Minibinder Mutations at the Phe-Bearing Loop of a SnoaL-like Domain

A phenylalanine sits in a loop near the C-terminal end of this target, and it is the most distinctive residue of the site. It is large, aromatic and greasy, and several binder residues gather around it. The target is a SnoaL-like domain-containing protein from leotiomyceta, and the binder is a minibinder of 86 residues. All the structures and all the binding outcomes below came from a structure prediction model, and nothing here was measured in the laboratory.

Target sequence: MDTSRTSNAEWPSDIPAPAPVKKWLETLFPLLDSKDPDVPEKVARLYTEDAEVHGAAGMAKGTEQIIAARIKSWAVMEERRHELLRVFTSKKDFSDLLLICKLKATLKNGNEVSGEFISHLVFKGDTSVDPKGSLYTIWNDSAPWLKAMGFKIEKPDAE

Starting binder sequence: SAEDEFLELTKDPNYSEDPEVVKKLIKLAKKIIKEFEEEGDDDVDLPNIKFLVEVVEYLPGFVNPYGIKSVFDSLAEYIEYKRRKQ

That phenylalanine is the target's Phe151. Around it lie the target's Leu146, Met149 and Gly150. A second patch is formed by the target's Ala56 and Ala57 in one loop, with Ser73, Ala75 and Val76 nearby. The starting binder covered both patches with its third helix, the loop that follows, and part of its fourth helix. Along helix 3, Phe51, Leu52, Val55 and Tyr58 faced the target. In the loop, Leu59, Pro60, Phe62 and Val63 made side-chain contacts, while Gly61 formed a backbone-to-backbone hydrogen bond with the target's Ala56. Each candidate below was built on the current lead, which at the outset was the starting design.

1. The first candidate carried Phe51Leu, in helix 3 of the binder. Phe51 had lain against the target's Val76, Lys108, Asn109 and Met149. One would expect the Phe51Leu variant, compared with the current lead, to bind the target more weakly. The model could not place the new leucine's surroundings with confidence, so there were no new contacts to read. Leucine is still greasy but lacks the flat aromatic ring, and losing that ring may have been the cost. The starting design stayed in the lead.

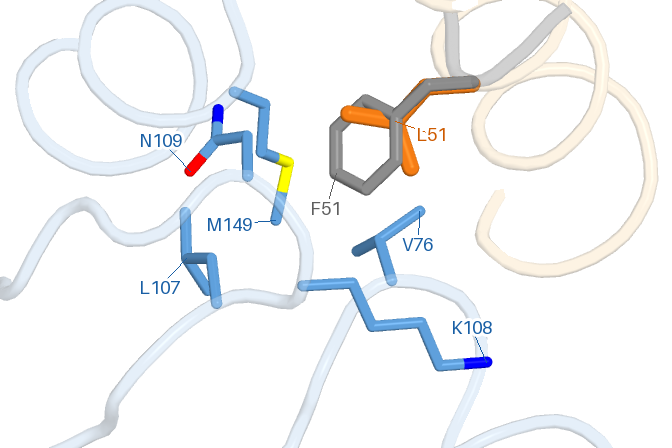
Close-up of Phe51Leu, with the old side chain in gray, the new one in orange, and the target's Val76, Leu107, Lys108, Asn109 and Met149 in blue. In every panel, a dashed line is a polar contact in that particular model; the discussion ignores those that don't recur across predictions.

2. The next mutation was Lys24Arg, in helix 2 of the binder. Lys24 had made no lasting contact with the target. The binder with Lys24Arg was predicted to match the current lead. Arg24 found no lasting contact either. Both side chains are positively charged, and at a position away from the interface the swap probably had little to act on. The lead did not change.

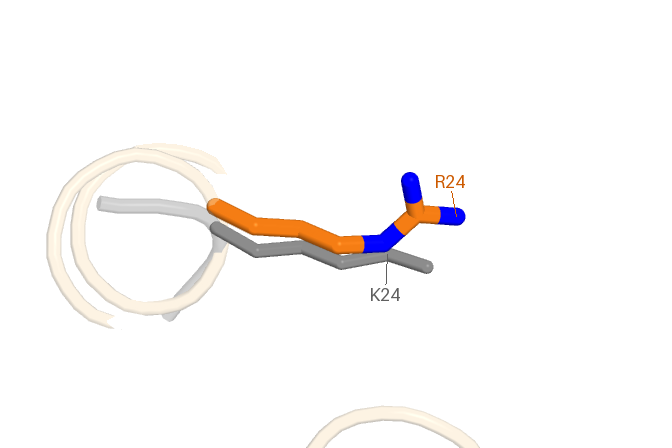
Close-up of Lys24Arg in the binder, where no target residue is close enough to be drawn.

3. Phe62Leu came next, in the loop after helix 3. Phe62 had rested on the target's Ala56, Trp145 and Met149. The binder was changed by Phe62Leu, and what followed for predicted binding was no net effect. Leu62 kept Ala56 and Trp145 but gave up Met149, while its backbone now hydrogen-bonded to the target's Ala56 and Asn140. Elsewhere, the binder's Ser70 moved onto Phe151, whereas Val55 and Val63 lost their hold on it and Leu52 lost Gly150. These gains and losses may simply have offset one another. The starting design was kept.

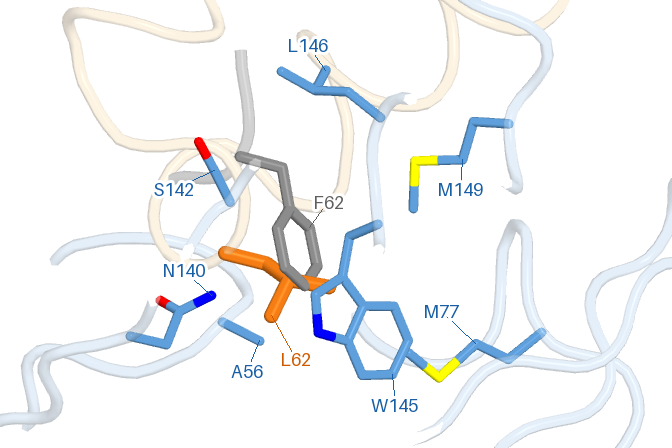
Close-up of Phe62Leu, with the target's Ala56, Met77, Asn140, Ser142, Trp145, Leu146 and Met149 drawn.

4. This candidate carried Gly67Leu, in helix 4 of the binder. Gly67, with no side chain, had only grazed the target's Phe151. Gly67Leu made predicted binding much stronger. Leu67 now lay against both Leu146 and Phe151 of the target, at the small price of the binder's Val55 letting go of Val76. The likely reason is that a greasy side chain now covered a greasy surface that glycine had left open. Gly67Leu was carried forward, and the binder containing it became the current lead.

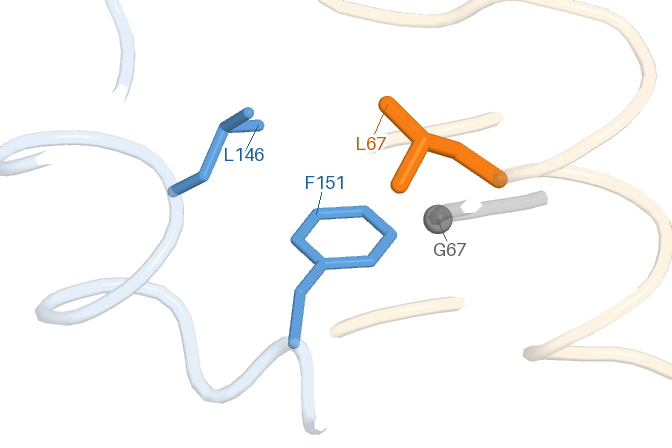
Close-up of Gly67Leu, with the target's Leu146 and Phe151 drawn.

5. With Leu67 in place, the mutation Tyr66Leu was made right beside it in helix 4. Tyr66 had no lasting contact with the target. Predicted binding verdict, Tyr66Leu in the binder: steady. Leu66 made no lasting contact either, which suggests that this side chain mattered little to the interface. The lead remained the Gly67Leu binder.

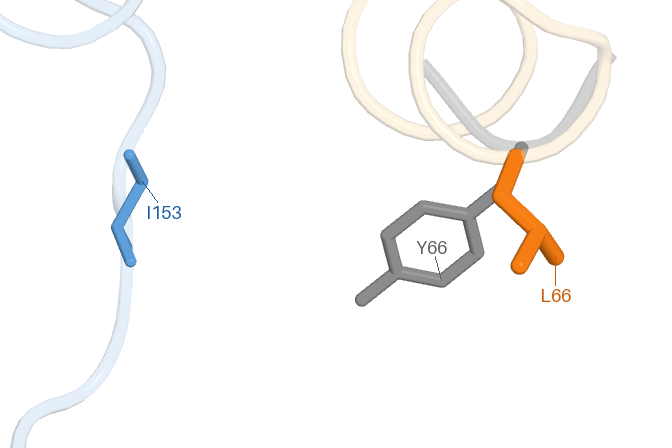
Close-up of Tyr66Leu, with the target's Ile153 drawn.

6. Pro60Tyr was tried next, in the binder loop. Pro60 had sat against the target's Ala57. One would expect the Pro60Tyr variant, compared with the current lead, to bind the target far more weakly. No reliable placement emerged for Tyr60, so its contacts could not be described. Proline's ring stiffens the backbone, and a loop without it may have held its shape less well. The mutation was dropped.

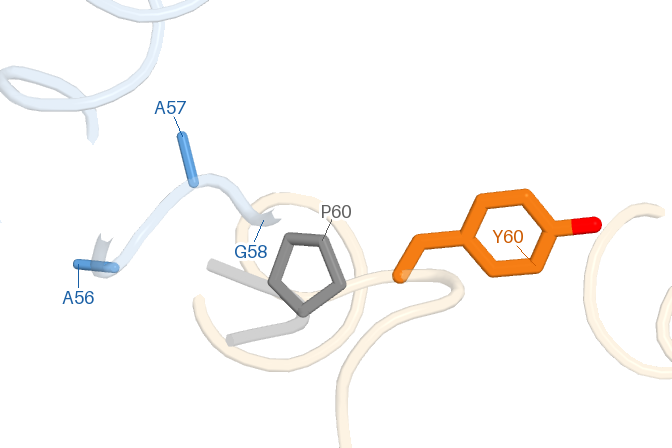
Close-up of Pro60Tyr, the variant laid onto the earlier design's pose, with the target's Ala56, Ala57 and Gly58 drawn.

7. The next candidate returned to helix 3 with Phe51Tyr, which keeps the aromatic ring and adds a hydroxyl. Phe51 was touching the target's Val76, Lys108, Asn109 and Met149. The binder with Phe51Tyr was predicted to underperform the current lead. Yet Tyr51 kept all four contacts, its side chain gained a hydrogen bond to the backbone of Val76, and the binder's Val55 regained Val76 too. The contacts therefore do not explain the loss. One possibility is that the polar hydroxyl paid more in lost water than the new bond returned. Phe51 was retained.

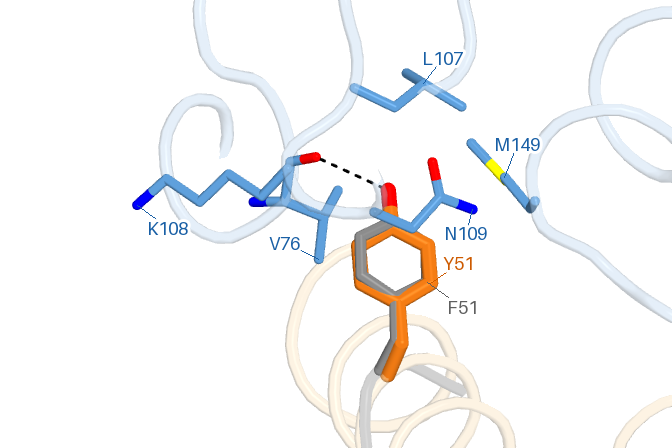
Close-up of Phe51Tyr, with the target's Val76, Leu107, Lys108, Asn109 and Met149 drawn.

8. Leu59Phe then put a larger side chain in the binder loop. Leu59 had been in contact with the target's Ala56 and Val76. The binder was changed by Leu59Phe, and the predicted consequence for binding was no net effect. Phe59 reached further, touching Ser73, Met77 and Met149 as well as the original two. The extra contacts earned nothing visible, and the model gives no clear reason why. The lead stood.

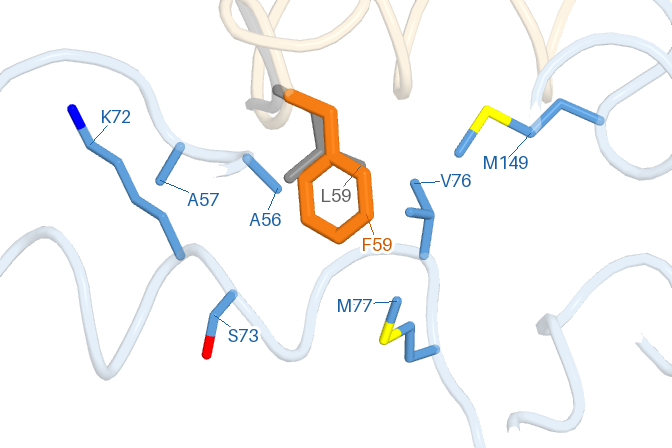
Close-up of Leu59Phe, with the target's Ala56, Ala57, Lys72, Ser73, Val76, Met77 and Met149 drawn.

9. Ser70Phe followed, in helix 4. Ser70 had come only marginally near the target's Phe151. Ser70Phe made predicted binding weaker. Phe70 did settle against Phe151 and also met Lys152, so the new side chain found partners and the prediction still fell. The listed contacts offer no explanation for that. Serine stayed at position 70.

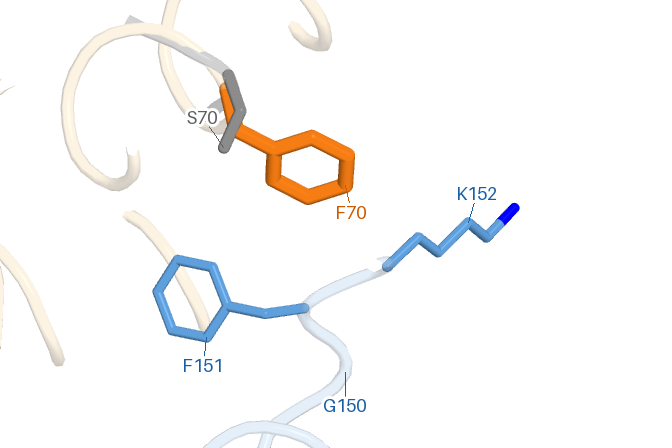
Close-up of Ser70Phe, with the target's Gly150, Phe151 and Lys152 drawn.

10. Pro60Asp was the next mutation, again at the loop proline that rested on the target's Ala57. Predicted binding verdict, Pro60Asp in the binder: much worsened. As with tyrosine here, the model gave no trustworthy position for the new residue. Aspartate is small and charged where tyrosine is large and aromatic, so the shared loss of proline is a likelier cause than either side chain's own character. The lead kept Pro60.

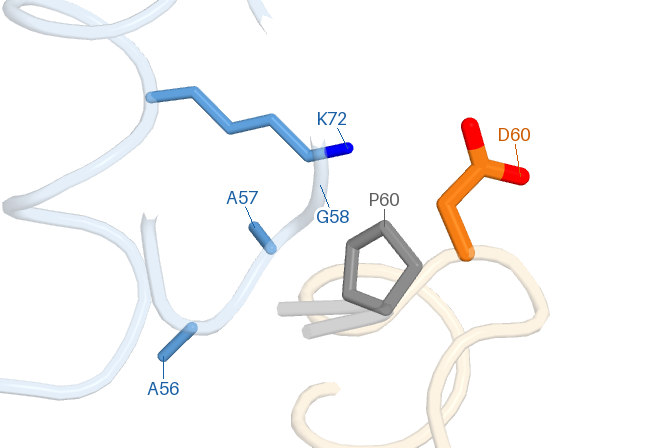
Close-up of Pro60Asp, with the target's Ala56, Ala57, Gly58 and Lys72 drawn.

11. Leu52Ala shortened a side chain in the middle of helix 3. Leu52 had spanned the target's Met149, Gly150 and Phe151. One would expect the Leu52Ala variant, compared with the current lead, to bind the target far more weakly. Ala52 held on to Phe151 alone, and the binder's Leu59 picking up Ser73 did not make up for it. Alanine is probably too small to fill the space that leucine had occupied. Leu52 was restored.

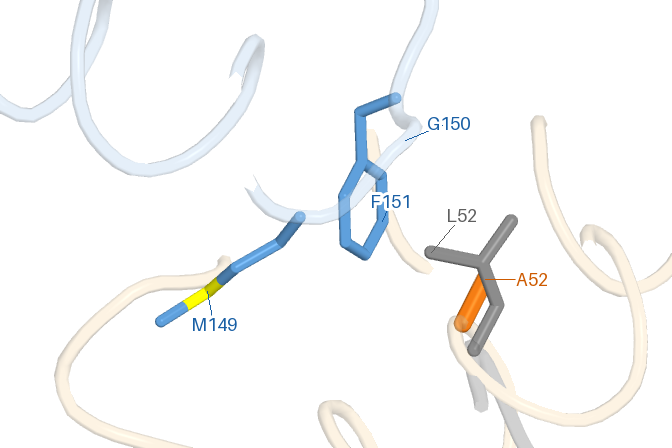
Close-up of Leu52Ala, with the target's Met149, Gly150 and Phe151 drawn.

12. Phe62Tyr added a hydroxyl in the binder loop. Phe62 had been lying on the target's Ala56, Trp145 and Met149. The binder with Phe62Tyr was predicted to match the current lead. Tyr62 touched the same three residues. With the aromatic ring and its partners preserved, the added hydroxyl seems to have neither helped nor hurt. The lead did not move.

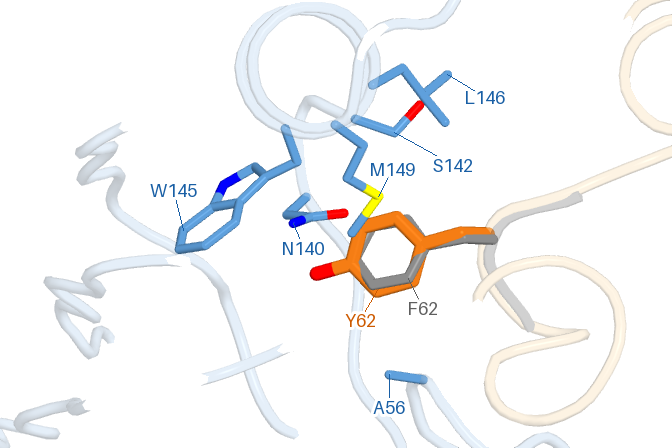
Close-up of Phe62Tyr, with the target's Ala56, Asn140, Ser142, Trp145, Leu146 and Met149 drawn.

13. Tyr66Val tested position 66 in helix 4 with a smaller greasy residue. Tyr66 still had no lasting contact with the target. The binder was changed by Tyr66Val, and the model foresaw no net effect on binding. Val66 was equally detached. Leucine had given the same answer, which fits a position that lies outside the working interface. Tyr66 was kept.

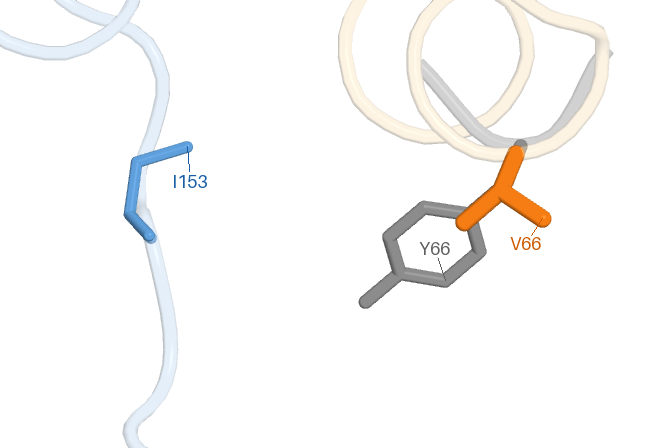
Close-up of Tyr66Val, with the target's Ile153 drawn.

14. Pro60Leu put a plain greasy side chain at the loop position facing the target's Ala57. Pro60Leu made predicted binding much weaker. Once more, the model could not settle the new residue with confidence. Leucine is as greasy as proline but lacks its backbone ring, so the inference about loop stiffness survives a third substitution. The lead was unchanged.

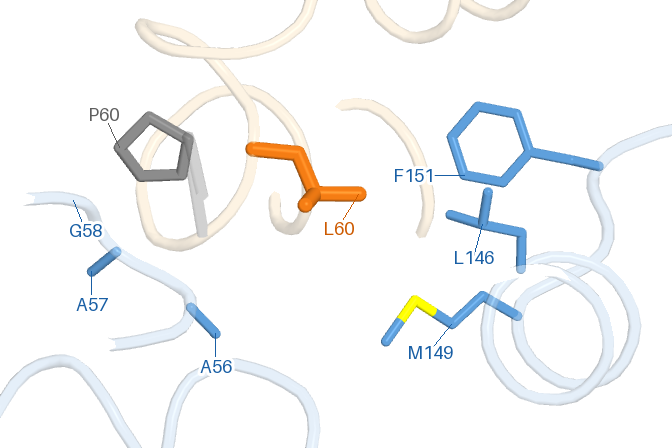
Close-up of Pro60Leu, with the target's Ala56, Ala57, Gly58, Leu146, Met149 and Phe151 drawn.

15. Phe62Leu was then made again, this time in a binder that already had Leu67. Phe62 was touching the target's Ala56, Trp145 and Met149. Predicted binding verdict, Phe62Leu in the binder: improved. Leu62 kept Ala56 and Met149 and let go of Trp145. Fewer contacts do not explain a gain. The same mutation had been neutral beside Gly67, so its value may depend on what surrounds it. It was carried forward, and the current lead now held both Leu67 and Leu62.

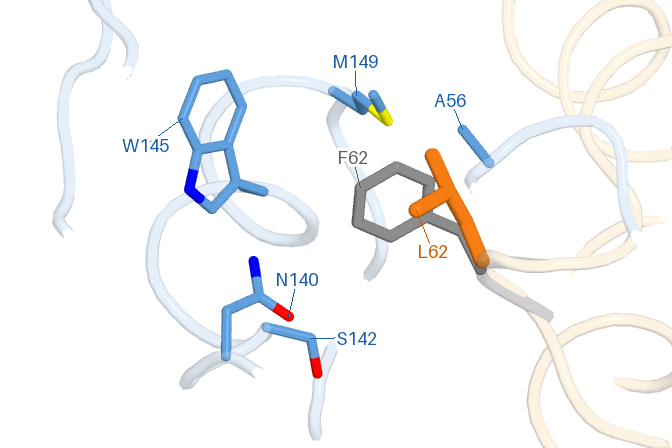
Close-up of Phe62Leu in the binder with Leu67, with the target's Ala56, Asn140, Ser142, Trp145 and Met149 drawn.

16. Tyr58Phe removed a hydroxyl from helix 3. Tyr58 had packed against the target's Lys72 and Ala75. One would expect the Tyr58Phe variant, compared with the current lead, to bind the target just as tightly. Phe58 met the same two residues. The ring appears to account for the contact, with the hydroxyl adding little. Tyr58 remained in the lead.

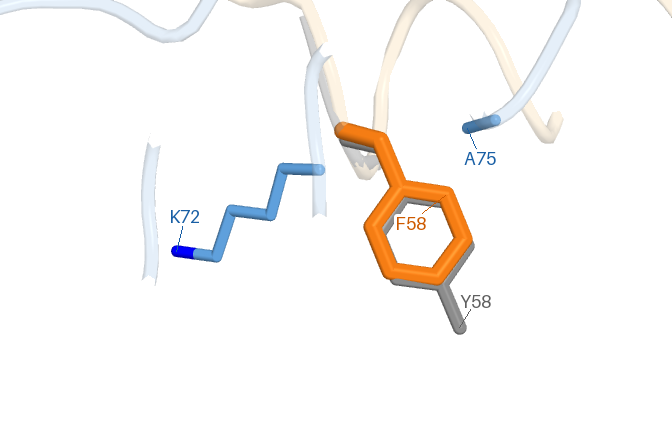
Close-up of Tyr58Phe, with the target's Lys72 and Ala75 drawn.

17. Leu59Gly stripped the side chain from the loop residue that had covered the target's Ala56 and Val76. The binder with Leu59Gly was predicted to underperform the current lead. Gly59 merely skimmed Ala56 and Ala57, and Val76 was lost. The missing greasy side chain is the likely reason. Leu59 stayed.

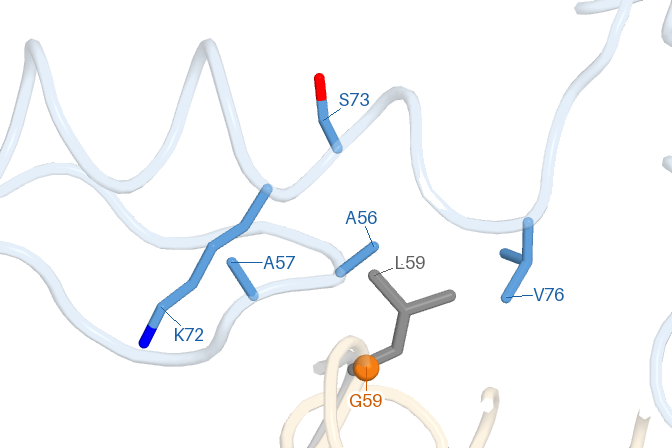
Close-up of Leu59Gly, with the target's Ala56, Ala57, Lys72, Ser73 and Val76 drawn.

18. Asn48Arg changed a residue in helix 3 of the binder. Asn48 had made no lasting contact with the target. The binder was changed by Asn48Arg, and what followed for predicted binding was enhancement. The side chain of Arg48 hydrogen-bonded to the backbone of Gly150 and lay along Gly150 and Lys152. Its positive charge came close to that of Lys152, which should be unfavorable, but the longer side chain's new contacts probably outweighed it. Asn48Arg was carried forward.

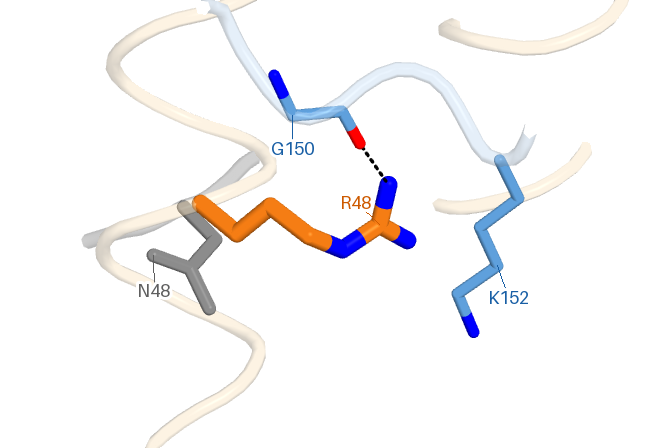
Close-up of Asn48Arg, with the target's Gly150 and Lys152 drawn.

The best design overall was therefore the last lead, which combined Gly67Leu, Phe62Leu and Asn48Arg. It was predicted to bind far better than the starting design.

Final binder sequence: SAEDEFLELTKDPNYSEDPEVVKKLIKLAKKIIKEFEEEGDDDVDLPRIKFLVEVVEYLPGLVNPYLIKSVFDSLAEYIEYKRRKQ

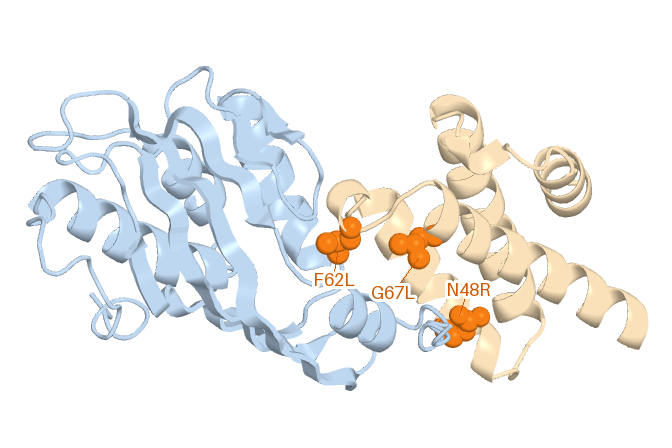
The whole final complex, with the target in pale blue, the binder in pale orange, and the side chains that differ from the start as orange spheres.

What does this target want from a binder? Above all, the predictions favor greasy cover over the target's Phe151 and its neighbors. Binder Leu67 and Leu52 did much of that work: filling the gap at 67 helped greatly, and shortening 52 to alanine hurt greatly. Val55, Val63 and Val71 also touched Phe151, but none of them was mutated. Greasy bulk was not welcome everywhere, since phenylalanine at 70 reached Phe151 and still weakened the prediction.

Against the target's Val76, Lys108, Asn109 and Met149, the predictions favor phenylalanine at binder position 51, over both leucine and tyrosine. At 58, an aromatic ring against Lys72 and Ala75 suits, with or without its hydroxyl. No non-aromatic residue was tried there.

In the loop, proline at 60 is the residue to leave alone, as tyrosine, aspartate and leucine all cost heavily. Position 59 needs a greasy side chain, and leucine served as well as phenylalanine, while glycine did not. Position 62 tolerated tyrosine, and leucine helped only once Leu67 was present. Gly61's backbone bond to Ala56 was never tested.

At the edge, a long side chain able to hydrogen-bond to the backbone of Gly150 is favored at 48, even with Lys152 close by. Positions 24 and 66 had little influence in the changes tried, so effort is better spent elsewhere.